Here is how I read this design series. The target is the N-terminal domain-containing protein of a propionate catabolism activator, a signal transduction response regulator from Streptococcus sobrinus; the stretch used may be a single domain of it. The binder is an antibody Fv, a heavy-chain and a light-chain variable domain.

Target sequence: MMPTVKVLGIAPYRELQQSMSEVSKQFPDIEIDTCLANLDSAKEIVKSVSPHQYDAILSRGGTADLIKDMINIPVIDVSISL

Starting design: VH: EVQLVESGGVLVKPGGSLKLSCAASGFKLIFYDMSWVRQTPEKRLEWVATISRDGSETYYTDDVKGRFTVSRDNARNNLFLQMSHLRSEDTGIYYCSRLQFPNVFGFWGRGTTLTVSS VL: DIQMTQSPTSLSVSVGETVTITCRISENIENALAWYQQKEGKSPQLLVYAASFLKDGVPSRFSGSGSGTQYSLKINSLQSEDFGNYYCQHYYDFPLTFGGGTKVEIK

Backbone model:
Amino acid sequence: MMPTVKVLGIAPYRELQQSMSEVSKQFPDIEIDTCLANLDSAKEIVKSVSPHQYDAILSRGGTADLIKDMINIPVIDVSISL
Amino acid sequence: EVQLVESGGVLVKPGGSLKLSCAASGFKLIFYDMSWVRQTPEKRLEWVATISRDGSETYYTDDVKGRFTVSRDNARNNLFLQMSHLRSEDTGIYYCSRLQFPNVFGFWGRGTTLTVSS
Amino acid sequence: DIQMTQSPTSLSVSVGETVTITCRISENIENALAWYQQKEGKSPQLLVYAASFLKDGVPSRFSGSGSGTQYSLKINSLQSEDFGNYYCQHYYDFPLTFGGGTKVEIK
């Protein structure tokens, strides 16, 4: 059995949030929870992330750059992934 | 559609034991931390227990430590609460809840009623 | 333990009025606060998390605010379907605890 992967998607705008949700449906062993947040609001949200809840965080551009140093969980910038 | 259906609540005498079940559908349980939350007859909400996605970590409110055990069967999409040494103060509606980021009770079942009375 | 004091205990209001419910916390919980609504005969439902973020599908007349040790839930232009009980909850540390609830009654 392939391992399951739980992802938190922090989308700075609604269209990206919807895209993350739709991509999640294509991969049965991946689950993406999404929230709408950018910059300062994204920083506030990631303070609450615990290491056992998520295997990775998916975000974009400047938001991804800001939060990378705040957590021990990998942050994946969607501008360099599908 | 996400659904959580609790079962097993009945009338039990003090000191008794009971196992509650929660059947999950519309999502895979293995992706989510899960909790039990109870509501007293006075309408107070009390968190009871939390279990991590893989079952490796469990957390309990102090009132139930040593008496209640939360467990999960991810292959069958079921959550359980084994209760022993029941007291009248355990009376209430027991909800299972799927935790949502950042650690909030995002989805709730319909509840099952436990009454502990002589 | 983190203590939560929710006020008021009850409100009687008319449709169209603005309601504010307050939750005071015994220590700084760094916005780790949620609000729930429970309509008569139903299970609780999440409205707000992280003090000010609305759950998807929650009407925009609901808003959360506050920081540190004091937080508020505001209902602008209250509707008849907003009748029920409201609870704050912190998730800063275990044990997770709820406020005592606020009953909102529609005149």
């Amino acid at each position: 059995m392939m391992p399951t992967v739980k992802v938190l998607g922090i989308a700075p705008y609604r269209e990206l949030q919807q895209s993350m949700s739709e991509v999640s449906k294509q991969f049965p062993d991946i689950e993406i929870d999404t929230c709408l947040a950018n910059l300062d609001s994204a920083k506030e949200i990631v303070k609450s992330v615990s290491p056992h809840q998520y295997d990775a965080i998916l975000s974009r551009g400047g938001t991804a750059d800001l939060i990378k140093d705040m957590i021990n969980i990998p942050v994946i910038d969607v501008s360099i992934s599908l | 559609e996400v659904q959580l259906v609790e079962s097993g609540g009945v009338l039990v005498k003090p000191g008794g034991s009971l196992k509650l079940s929660c059947a999950a559908s519309g999502f895979k349980l293995i992706f989510y931390d899960m909790s039990w939350v109870r509501q007293t007859p006075e309408k107070r909400l009390e968190w009871v227990a939390t279990i991590s996605r893989d079952g490796s970590e469990t957390y309990y409110t102090d009132d139930v430590k040593g008496r209640f055990t939360v467990s999960r069967d991810n292959a069958r999409n079921n959550l359980f609460l084994q209760m022993s040494h029941l007291r009248s103060e355990d009376t209430g509606i027991y909800y299972c809840s799927r935790l949502q980021f950042p650690n909030v009770f995002g989805f709730w079942g319909r509840g099952t009623t436990l009454t502990v009375s002589s | 333990d983190i203590q939560m004091t929710q006020s008021p205990t009850s409100l009687s209001v008319s449709v169209g009025e603005t309601v504010t419910i307050t939750c005071r916390i015994s220590e700084n919980i760094e916005n780790a606060l949620a609000w729930y609504q429970q309509k008569e005969g139903k299970s609780p439902q999440l409205l707000v998390y992280a003090a000010s973020f609305l759950k998807d599908g929650v009407p925009s007349r609901f808003s959360g605010s506050g920081s540190g040790t004091q937080y508020s839930l505001k209902i602008n232009s209250l509707q008849s379907e907003d009748f029920g009980n409201y609870y704050c909850q912190h998730y800063y540390d275990f044990p997770l605890t709820f406020g005592g609830g606020t009953k909102v009654e529609i005149k």

Nobody has measured binding here: the structures and the rankings alike are computed predictions. Residue numbers simply count along each chain as shown.

In the starting model, heavy-chain CDR1 lay along target residues Thr4 to Lys6 and Pro28 to Asp33, with heavy-chain Phe31 packed in the middle. Heavy-chain Arg53, in CDR2, formed a salt bridge with target Asp55. In CDR3, heavy-chain Phe101 packed on target Leu8, Ile45, Val49 and Tyr54. The light-chain contributed Asn31, hydrogen-bonded to target Glu44, and Phe53, packed on target Ser41 and Ile45. Each variant below was built on the running best at that point.

The first variant changed heavy-chain glutamine 100 to phenylalanine, in CDR3. It outperformed the starting design in silico and became the running best. Gln100 had no steady contact with the target, whereas Phe100 packed on target Asp33. The likely reason is that a large aromatic ring filled space the glutamine had left unused. Some neighboring contacts were traded: heavy-chain Phe101 gained target Ser48 but lost Leu8 and Tyr54.

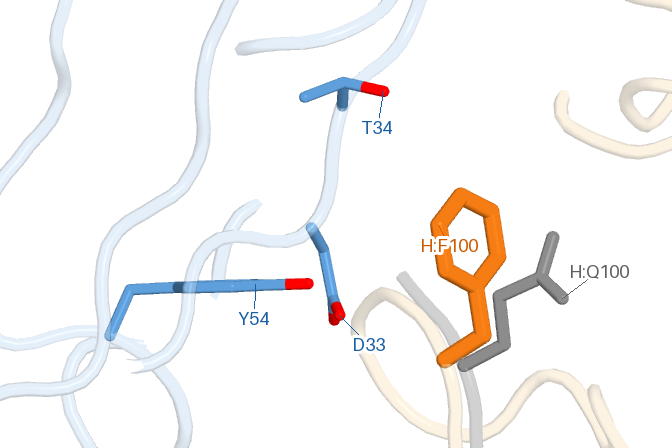
Close-up of heavy-chain glutamine 100 to phenylalanine, with the old side chain in gray, the new one in orange, and target Asp33, Thr34 and Tyr54 in blue. Only one of the repeated predictions is pictured each time, with dashes for its possible hydrogen bonds; a bond that most other predictions lack is treated as absent in the text.

Next came two heavy-chain substitutions together, tyrosine 32 to tryptophan in CDR1 and arginine 53 to leucine in CDR2. The pair was predicted to be strongly harmful, and the running best stayed. Tyr32 had packed on and hydrogen-bonded to target Glu31, while Arg53 held its salt bridge with target Asp55 and a hydrogen bond to the backbone of His52. The variant's own placement was too uncertain to read. Leucine has no charge to offer Asp55, which may be part of the problem, but the two changes can't be separated.

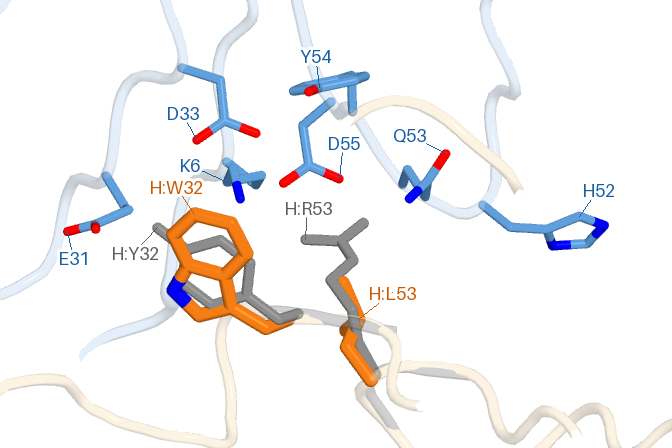
Close-up of heavy-chain arginine 53 to leucine and tyrosine 32 to tryptophan, laid onto the earlier design's pose, with target Lys6, Glu31, Asp33, His52, Gln53, Tyr54 and Asp55.

Another heavy-chain pair followed: phenylalanine 31 to histidine in CDR1 and proline 102 to tyrosine in CDR3. In silico it underperformed the running best by a wide margin and was dropped. Phe31 had packed on target Thr4, Val5, Lys6, Asp29, Ile30 and Glu31; Pro102 had packed on target Ser48, Val49 and Ser50. No reliable pose came back. Histidine is smaller and more polar than phenylalanine, so it probably suits that packing less well, though Tyr102 may share the blame.

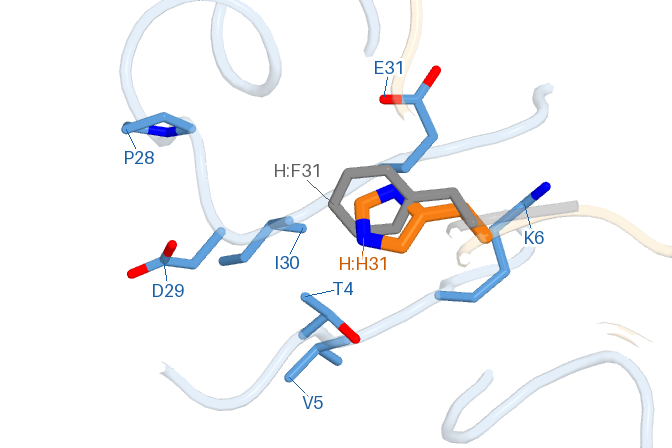
Close-up of heavy-chain phenylalanine 31 to histidine, with target Thr4, Val5, Lys6, Pro28, Asp29, Ile30 and Glu31.

The next variant joined heavy-chain arginine 53 to asparagine with light-chain tyrosine 49 to valine, a framework position. It was predicted to destabilize the complex badly, so neither substitution was kept. Arg53 still had its salt bridge with target Asp55, and light-chain Tyr49 packed on target Ile45. Asparagine is polar but uncharged, so it could not have replaced the salt bridge. With the model unsure where the variant sat, the share owed to Val49 stays unknown.

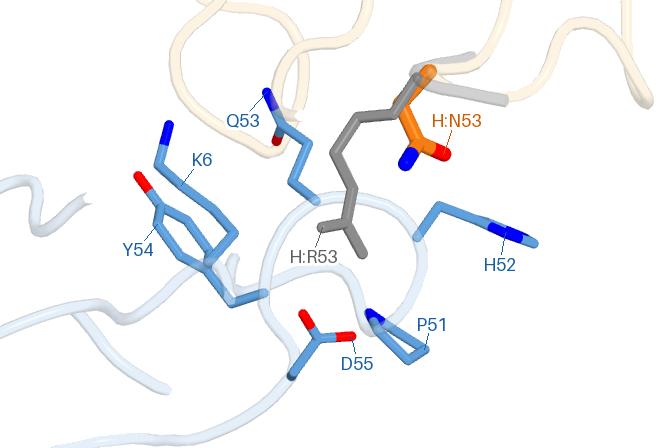
Close-up of heavy-chain arginine 53 to asparagine, laid onto the earlier design's pose, with target Lys6, Pro51, His52, Gln53, Tyr54 and Asp55.

Attention then moved to the light-chain, with asparagine 31 to isoleucine in CDR1 and phenylalanine 53 to leucine in CDR2. Together they were predicted to be harmless, about level with the running best, which was left unchanged. Ile31 swapped the hydrogen bond to target Glu44 for packing on the same residue. Leu53 kept Ile45 but let go of Ser41, perhaps tolerated because leucine is still nonpolar.

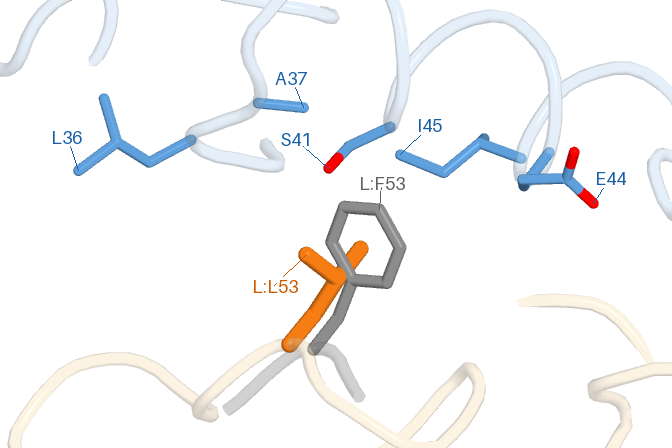
Close-up of light-chain phenylalanine 53 to leucine, with target Leu36, Ala37, Ser41, Glu44 and Ile45.

Heavy-chain phenylalanine 101 to leucine, in CDR3, was tried alone. It made essentially no predicted difference, and Phe101 stayed in the running best. Phe101 had packed on target Ile45 and Ser48, with backbone hydrogen bonds to Gln53 and Tyr54. Leu101 packed on target Leu8 instead and kept only the Tyr54 bond. Its smaller but still greasy side chain seems to have been an acceptable substitute.

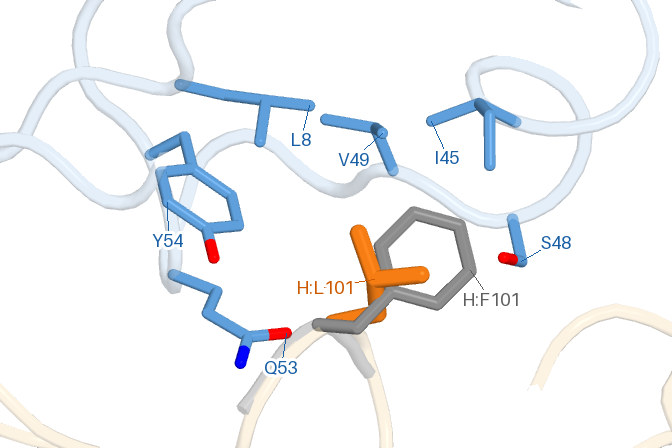
Close-up of heavy-chain phenylalanine 101 to leucine, with target Leu8, Ile45, Ser48, Val49, Gln53 and Tyr54.

Then two heavy-chain changes, arginine 53 to tryptophan and leucine 99 to asparagine (CDR3), went in together. The variant fell far behind the running best in silico and was discarded. Leu99 had only grazed target Gln53, so the more obvious loss was Arg53 and its salt bridge with target Asp55. Tryptophan is large but carries no positive charge, a plausible reason for the drop. The new arrangement itself could not be modelled with confidence.

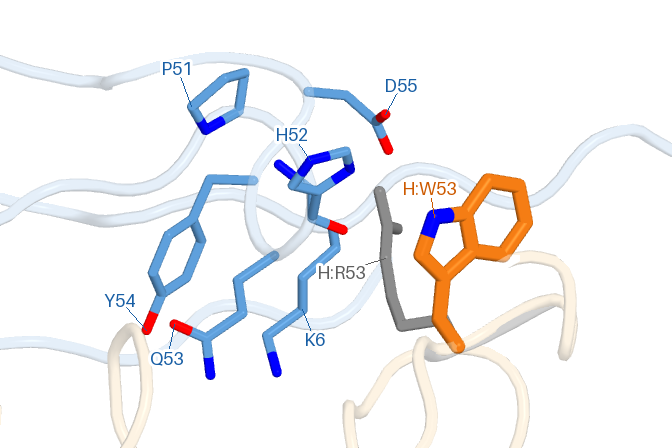
Close-up of heavy-chain arginine 53 to tryptophan, laid onto the earlier design's pose, with target Lys6, Pro51, His52, Gln53, Tyr54 and Asp55.

Heavy-chain phenylalanine 101 to tryptophan was another single substitution. It was predicted to be harmful, and Phe101 remained. On paper Trp101 looked busy: it packed on target Leu8, Ile45 and Val49 and hydrogen-bonded to Ser48. Nearby, though, heavy-chain Arg53 lost its packing on target Gln53, and light-chain Tyr49 lost Ile45. Perhaps the extra bulk disturbed its neighbors; the contact list alone doesn't settle it.

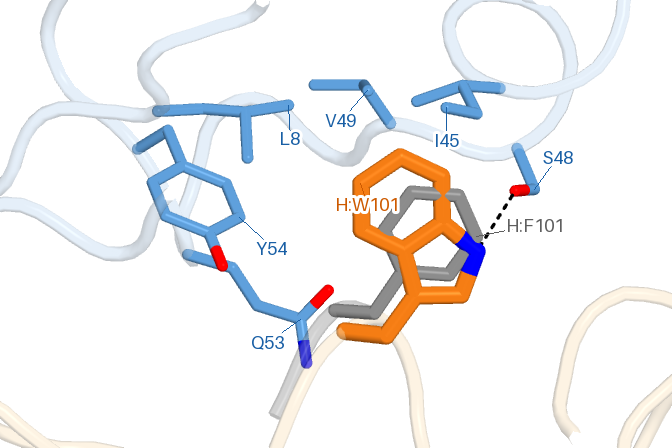
Close-up of heavy-chain phenylalanine 101 to tryptophan, with target Leu8, Ile45, Ser48, Val49, Gln53 and Tyr54.

Heavy-chain CDR1 took the next pair, tyrosine 32 to tryptophan and aspartate 33 to histidine. This variant was predicted to destabilize the complex severely, and the running best stood. Tyr32 had packed on and hydrogen-bonded to target Glu31, and heavy-chain Asp33 had packed on target Gln53. Tryptophan lacks tyrosine's hydroxyl, which may have cost something at Glu31. The pose was unreliable, and the effects of the two changes remain tangled.

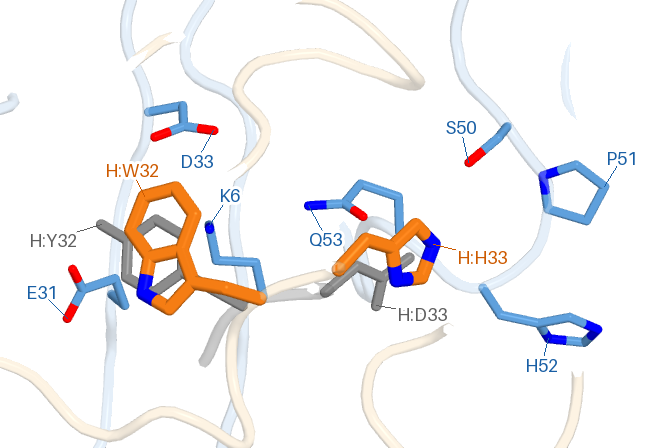
Close-up of heavy-chain tyrosine 32 to tryptophan and aspartate 33 to histidine, with target Lys6, Glu31, Asp33, Ser50, Pro51, His52 and Gln53.

Heavy-chain proline 102 to lysine was combined with light-chain aspartate 56 to asparagine, in CDR2. The pair was predicted to be harmless but no improvement, so it was not carried forward. Lys102 still packed on target Ser48 and Ser50, lost Val49 and gained a backbone hydrogen bond to Gln53. Light-chain Asn56 merely brushed target Gln17, to which Asp56 had hydrogen-bonded. Gains and losses may simply have balanced.

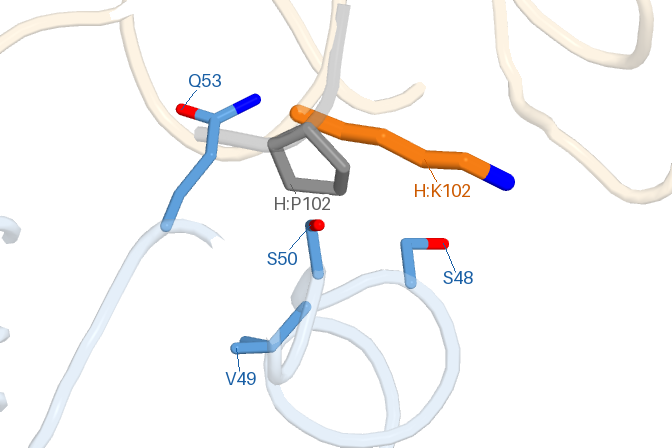
Close-up of heavy-chain proline 102 to lysine, with target Ser48, Val49, Ser50 and Gln53.

The following variant paired heavy-chain phenylalanine 101 to glutamine with light-chain glutamate 30 to aspartate, in CDR1. It underperformed heavily in silico and was rejected. Light-chain Glu30 had no steady target contact, while Phe101 packed on target Ile45 and Ser48. Putting a polar side chain against Ile45 is a reasonable suspect, but the complex was not confidently placed and the pair was never split.

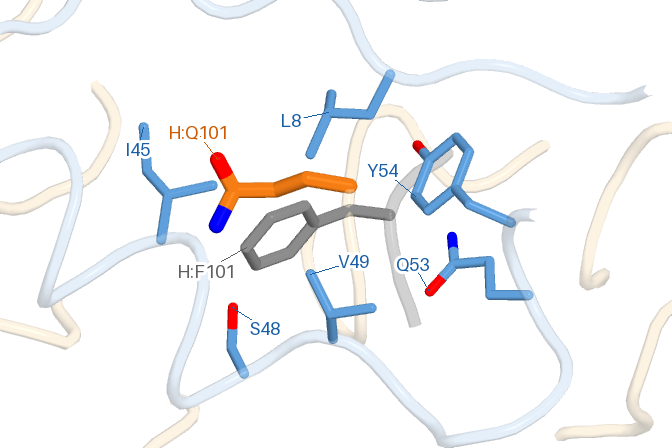
Close-up of heavy-chain phenylalanine 101 to glutamine, with target Leu8, Ile45, Ser48, Val49, Gln53 and Tyr54.

Heavy-chain phenylalanine 101 to leucine returned, now alongside light-chain phenylalanine 53 to valine. The combination outperformed the running best in silico, and both substitutions were carried forward. Leu101 packed on target Leu8 and Ile45 and kept both backbone hydrogen bonds, to Gln53 and Tyr54. Val53 held on to Ile45 without Ser41. Light-chain Ala50 and Tyr91 also picked up target contacts, so two smaller nonpolar side chains may have allowed a closer fit. Leu101 alone had made no difference, yet Val53 was not tested by itself.

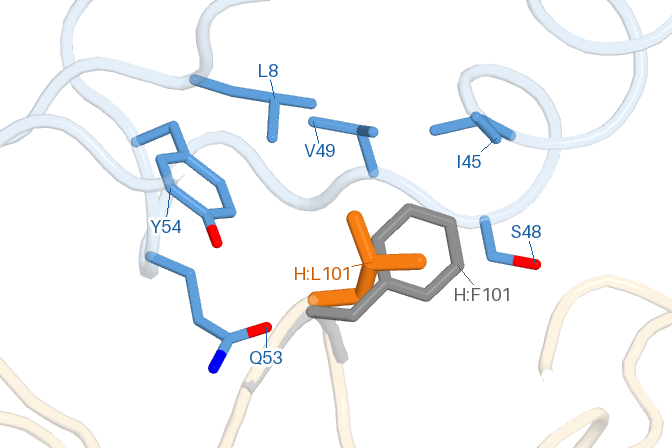
Close-up of heavy-chain phenylalanine 101 to leucine, with target Leu8, Ile45, Ser48, Val49, Gln53 and Tyr54.

Three heavy-chain CDR1 substitutions came next: isoleucine 30 to leucine, phenylalanine 31 to leucine and aspartate 33 to glutamine. As a set they were predicted to be very harmful, and none was kept. Leu30 lost its packing on target Thr4. Leu31 kept only Thr4 and Glu31 of the six residues Phe31 had covered, and lost the backbone hydrogen bond to Lys6. Gln33 barely met target Gln53, where Asp33 had hydrogen-bonded. Leucine's smaller side chain probably explains some of the lost packing at position 31.

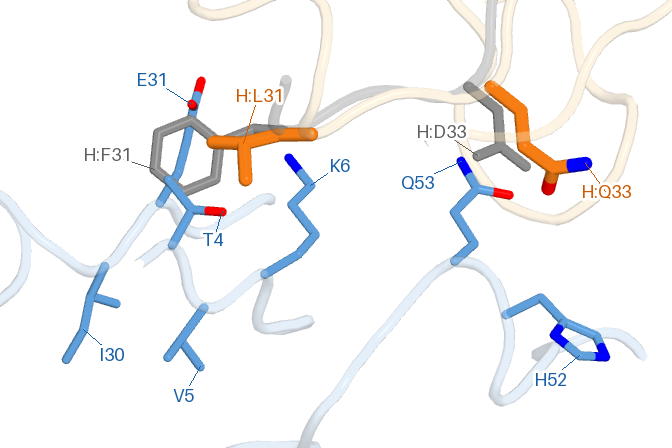
Close-up of heavy-chain phenylalanine 31 to leucine and aspartate 33 to glutamine, with target Thr4, Val5, Lys6, Ile30, Glu31, His52 and Gln53.

On the light-chain, alanine 32 to histidine (CDR1) was joined with aspartate 56 to glutamate (CDR2). The variant underperformed the running best in silico, and both changes were dropped. His32 gained packing on target Ser48, but Glu56 lost the salt bridge Asp56 had made with target Arg14. The charge was the same, so the longer side chain may simply have suited that spot less well.

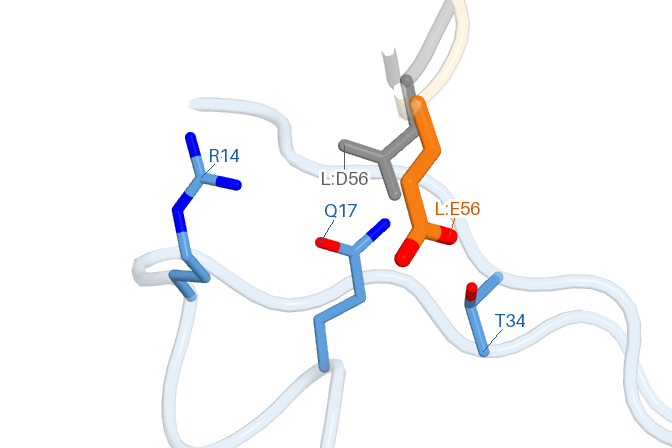
Close-up of light-chain aspartate 56 to glutamate, with target Arg14, Gln17 and Thr34.

Heavy-chain tyrosine 32 to glutamate and arginine 53 to threonine were then tried together. The result was predicted to be far worse, and the running best held. Tyr32 had been hydrogen-bonded to target Glu31 and Asp33, and Arg53 salt-bridged to target Asp55. The swap added a negative charge and removed a positive one beside an acidic surface, so repulsion is a likely factor. No dependable pose was available to check this.

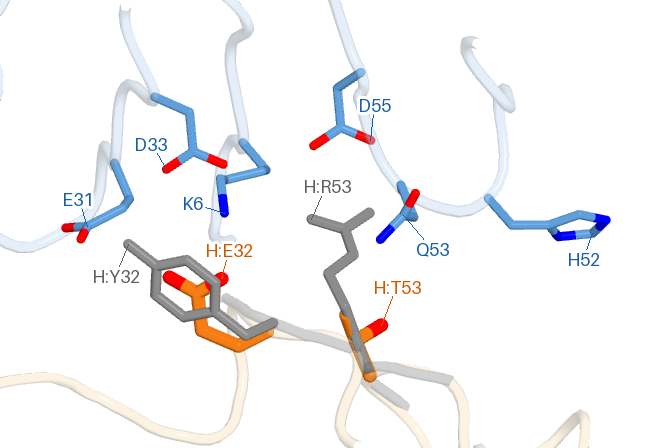
Close-up of heavy-chain arginine 53 to threonine and tyrosine 32 to glutamate, laid onto the earlier design's pose, with target Lys6, Glu31, Asp33, His52, Gln53 and Asp55.

Another heavy-chain pair put tyrosine in place of glutamate 57 (CDR2) and serine in place of proline 102. It was predicted to stabilize the complex, and both substitutions joined the running best. Position 57 had no steady target contact before or after. Ser102 gave up proline's packing on target Ser48, Val49, Ser50 and Gln53 but made a backbone hydrogen bond to Gln53, and heavy-chain Leu101 gained one with the backbone of Ser50. Those bonds may have helped, though the contacts don't show what Tyr57 added.

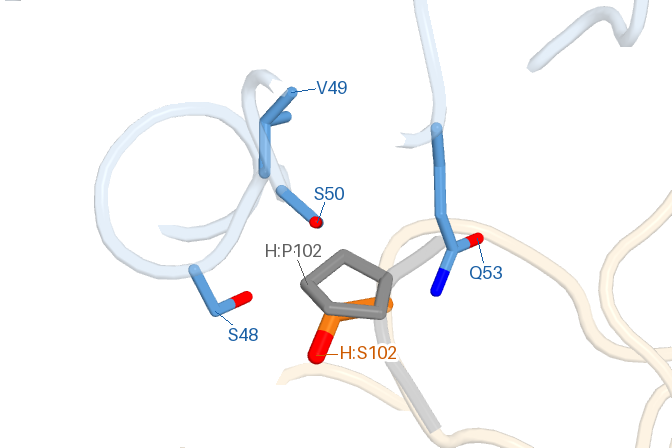
Close-up of heavy-chain proline 102 to serine, with target Ser48, Val49, Ser50 and Gln53.

A triple variant combined heavy-chain isoleucine 30 to arginine, heavy-chain valine 104 to isoleucine (CDR3) and light-chain alanine 32 to lysine. It was predicted to be helpful, and all three changes were carried forward. Arg30 kept the packing on target Thr4 and added a salt bridge with Asp29 and a hydrogen bond to the backbone of Pro28. That opposite-charge pairing is the clearest candidate for the gain. Ile104 touched nothing steadily and Lys32 only skimmed target Lys47 and Ser48, but neither was tested apart.

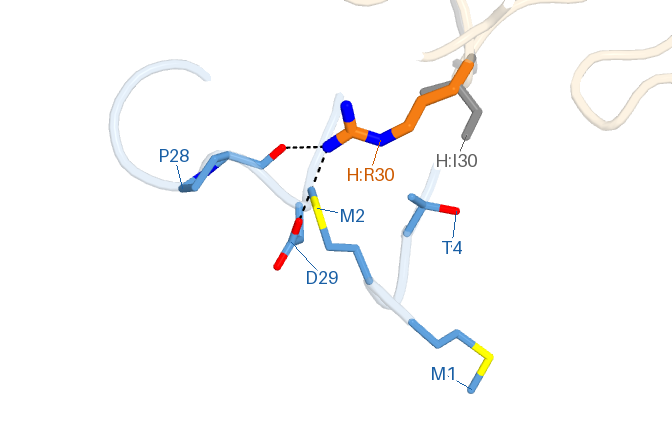
Close-up of heavy-chain isoleucine 30 to arginine, with target Met1, Met2, Thr4, Pro28 and Asp29.

That last variant was the best overall, predicted to be far better than the starting design, with a confidently modelled interface.

Final design: VH: EVQLVESGGVLVKPGGSLKLSCAASGFKLRFYDMSWVRQTPEKRLEWVATISRDGSYTYYTDDVKGRFTVSRDNARNNLFLQMSHLRSEDTGIYYCSRLFLSNIFGFWGRGTTLTVSS VL: DIQMTQSPTSLSVSVGETVTITCRISENIENKLAWYQQKEGKSPQLLVYAASVLKDGVPSRFSGSGSGTQYSLKINSLQSEDFGNYYCQHYYDFPLTFGGGTKVEIK

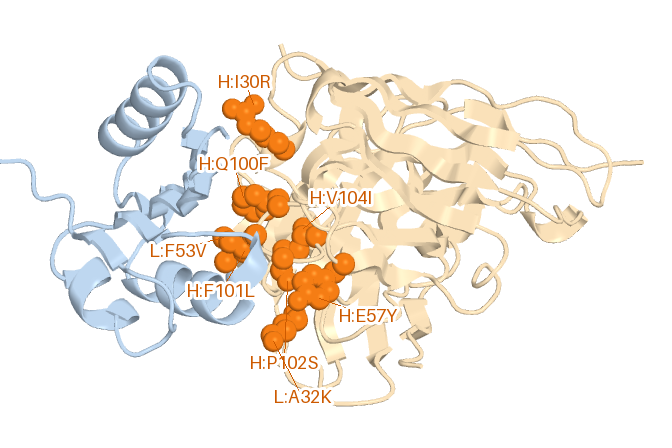
The whole final complex, with the target in pale blue, the binder in pale orange, and the side chains that differ from the start as orange spheres.

So what does this target seem to want? The predictions favor a positive charge at heavy-chain 53, facing target Asp55: leucine, asparagine, tryptophan and threonine all did far worse there, though always with a second change. Heavy-chain 31 favored phenylalanine over histidine or leucine, and heavy-chain 32 favored tyrosine over tryptophan or glutamate. Heavy-chain 33 favored aspartate over histidine or glutamine. Those CDR1 results also came from combinations, so treat them as strong hints. Arginine at heavy-chain 30 looks promising beside target Asp29.

In heavy-chain CDR3, phenylalanine at 100 has the cleanest support, since it was tested alone. Position 101 favored a nonpolar side chain of moderate size: leucine matched phenylalanine, tryptophan was worse, and glutamine did very badly in a pair. Position 102 accepted lysine and, within a helpful pair, serine; tyrosine appeared only in a failed pair. On the light-chain, a modest nonpolar residue at 53 suits target Ile45, and aspartate at 56 looks safer than glutamate. Above all, the predictions advise against giving up the arginine at heavy-chain 53 or adding negative charge near target Glu31 and Asp33.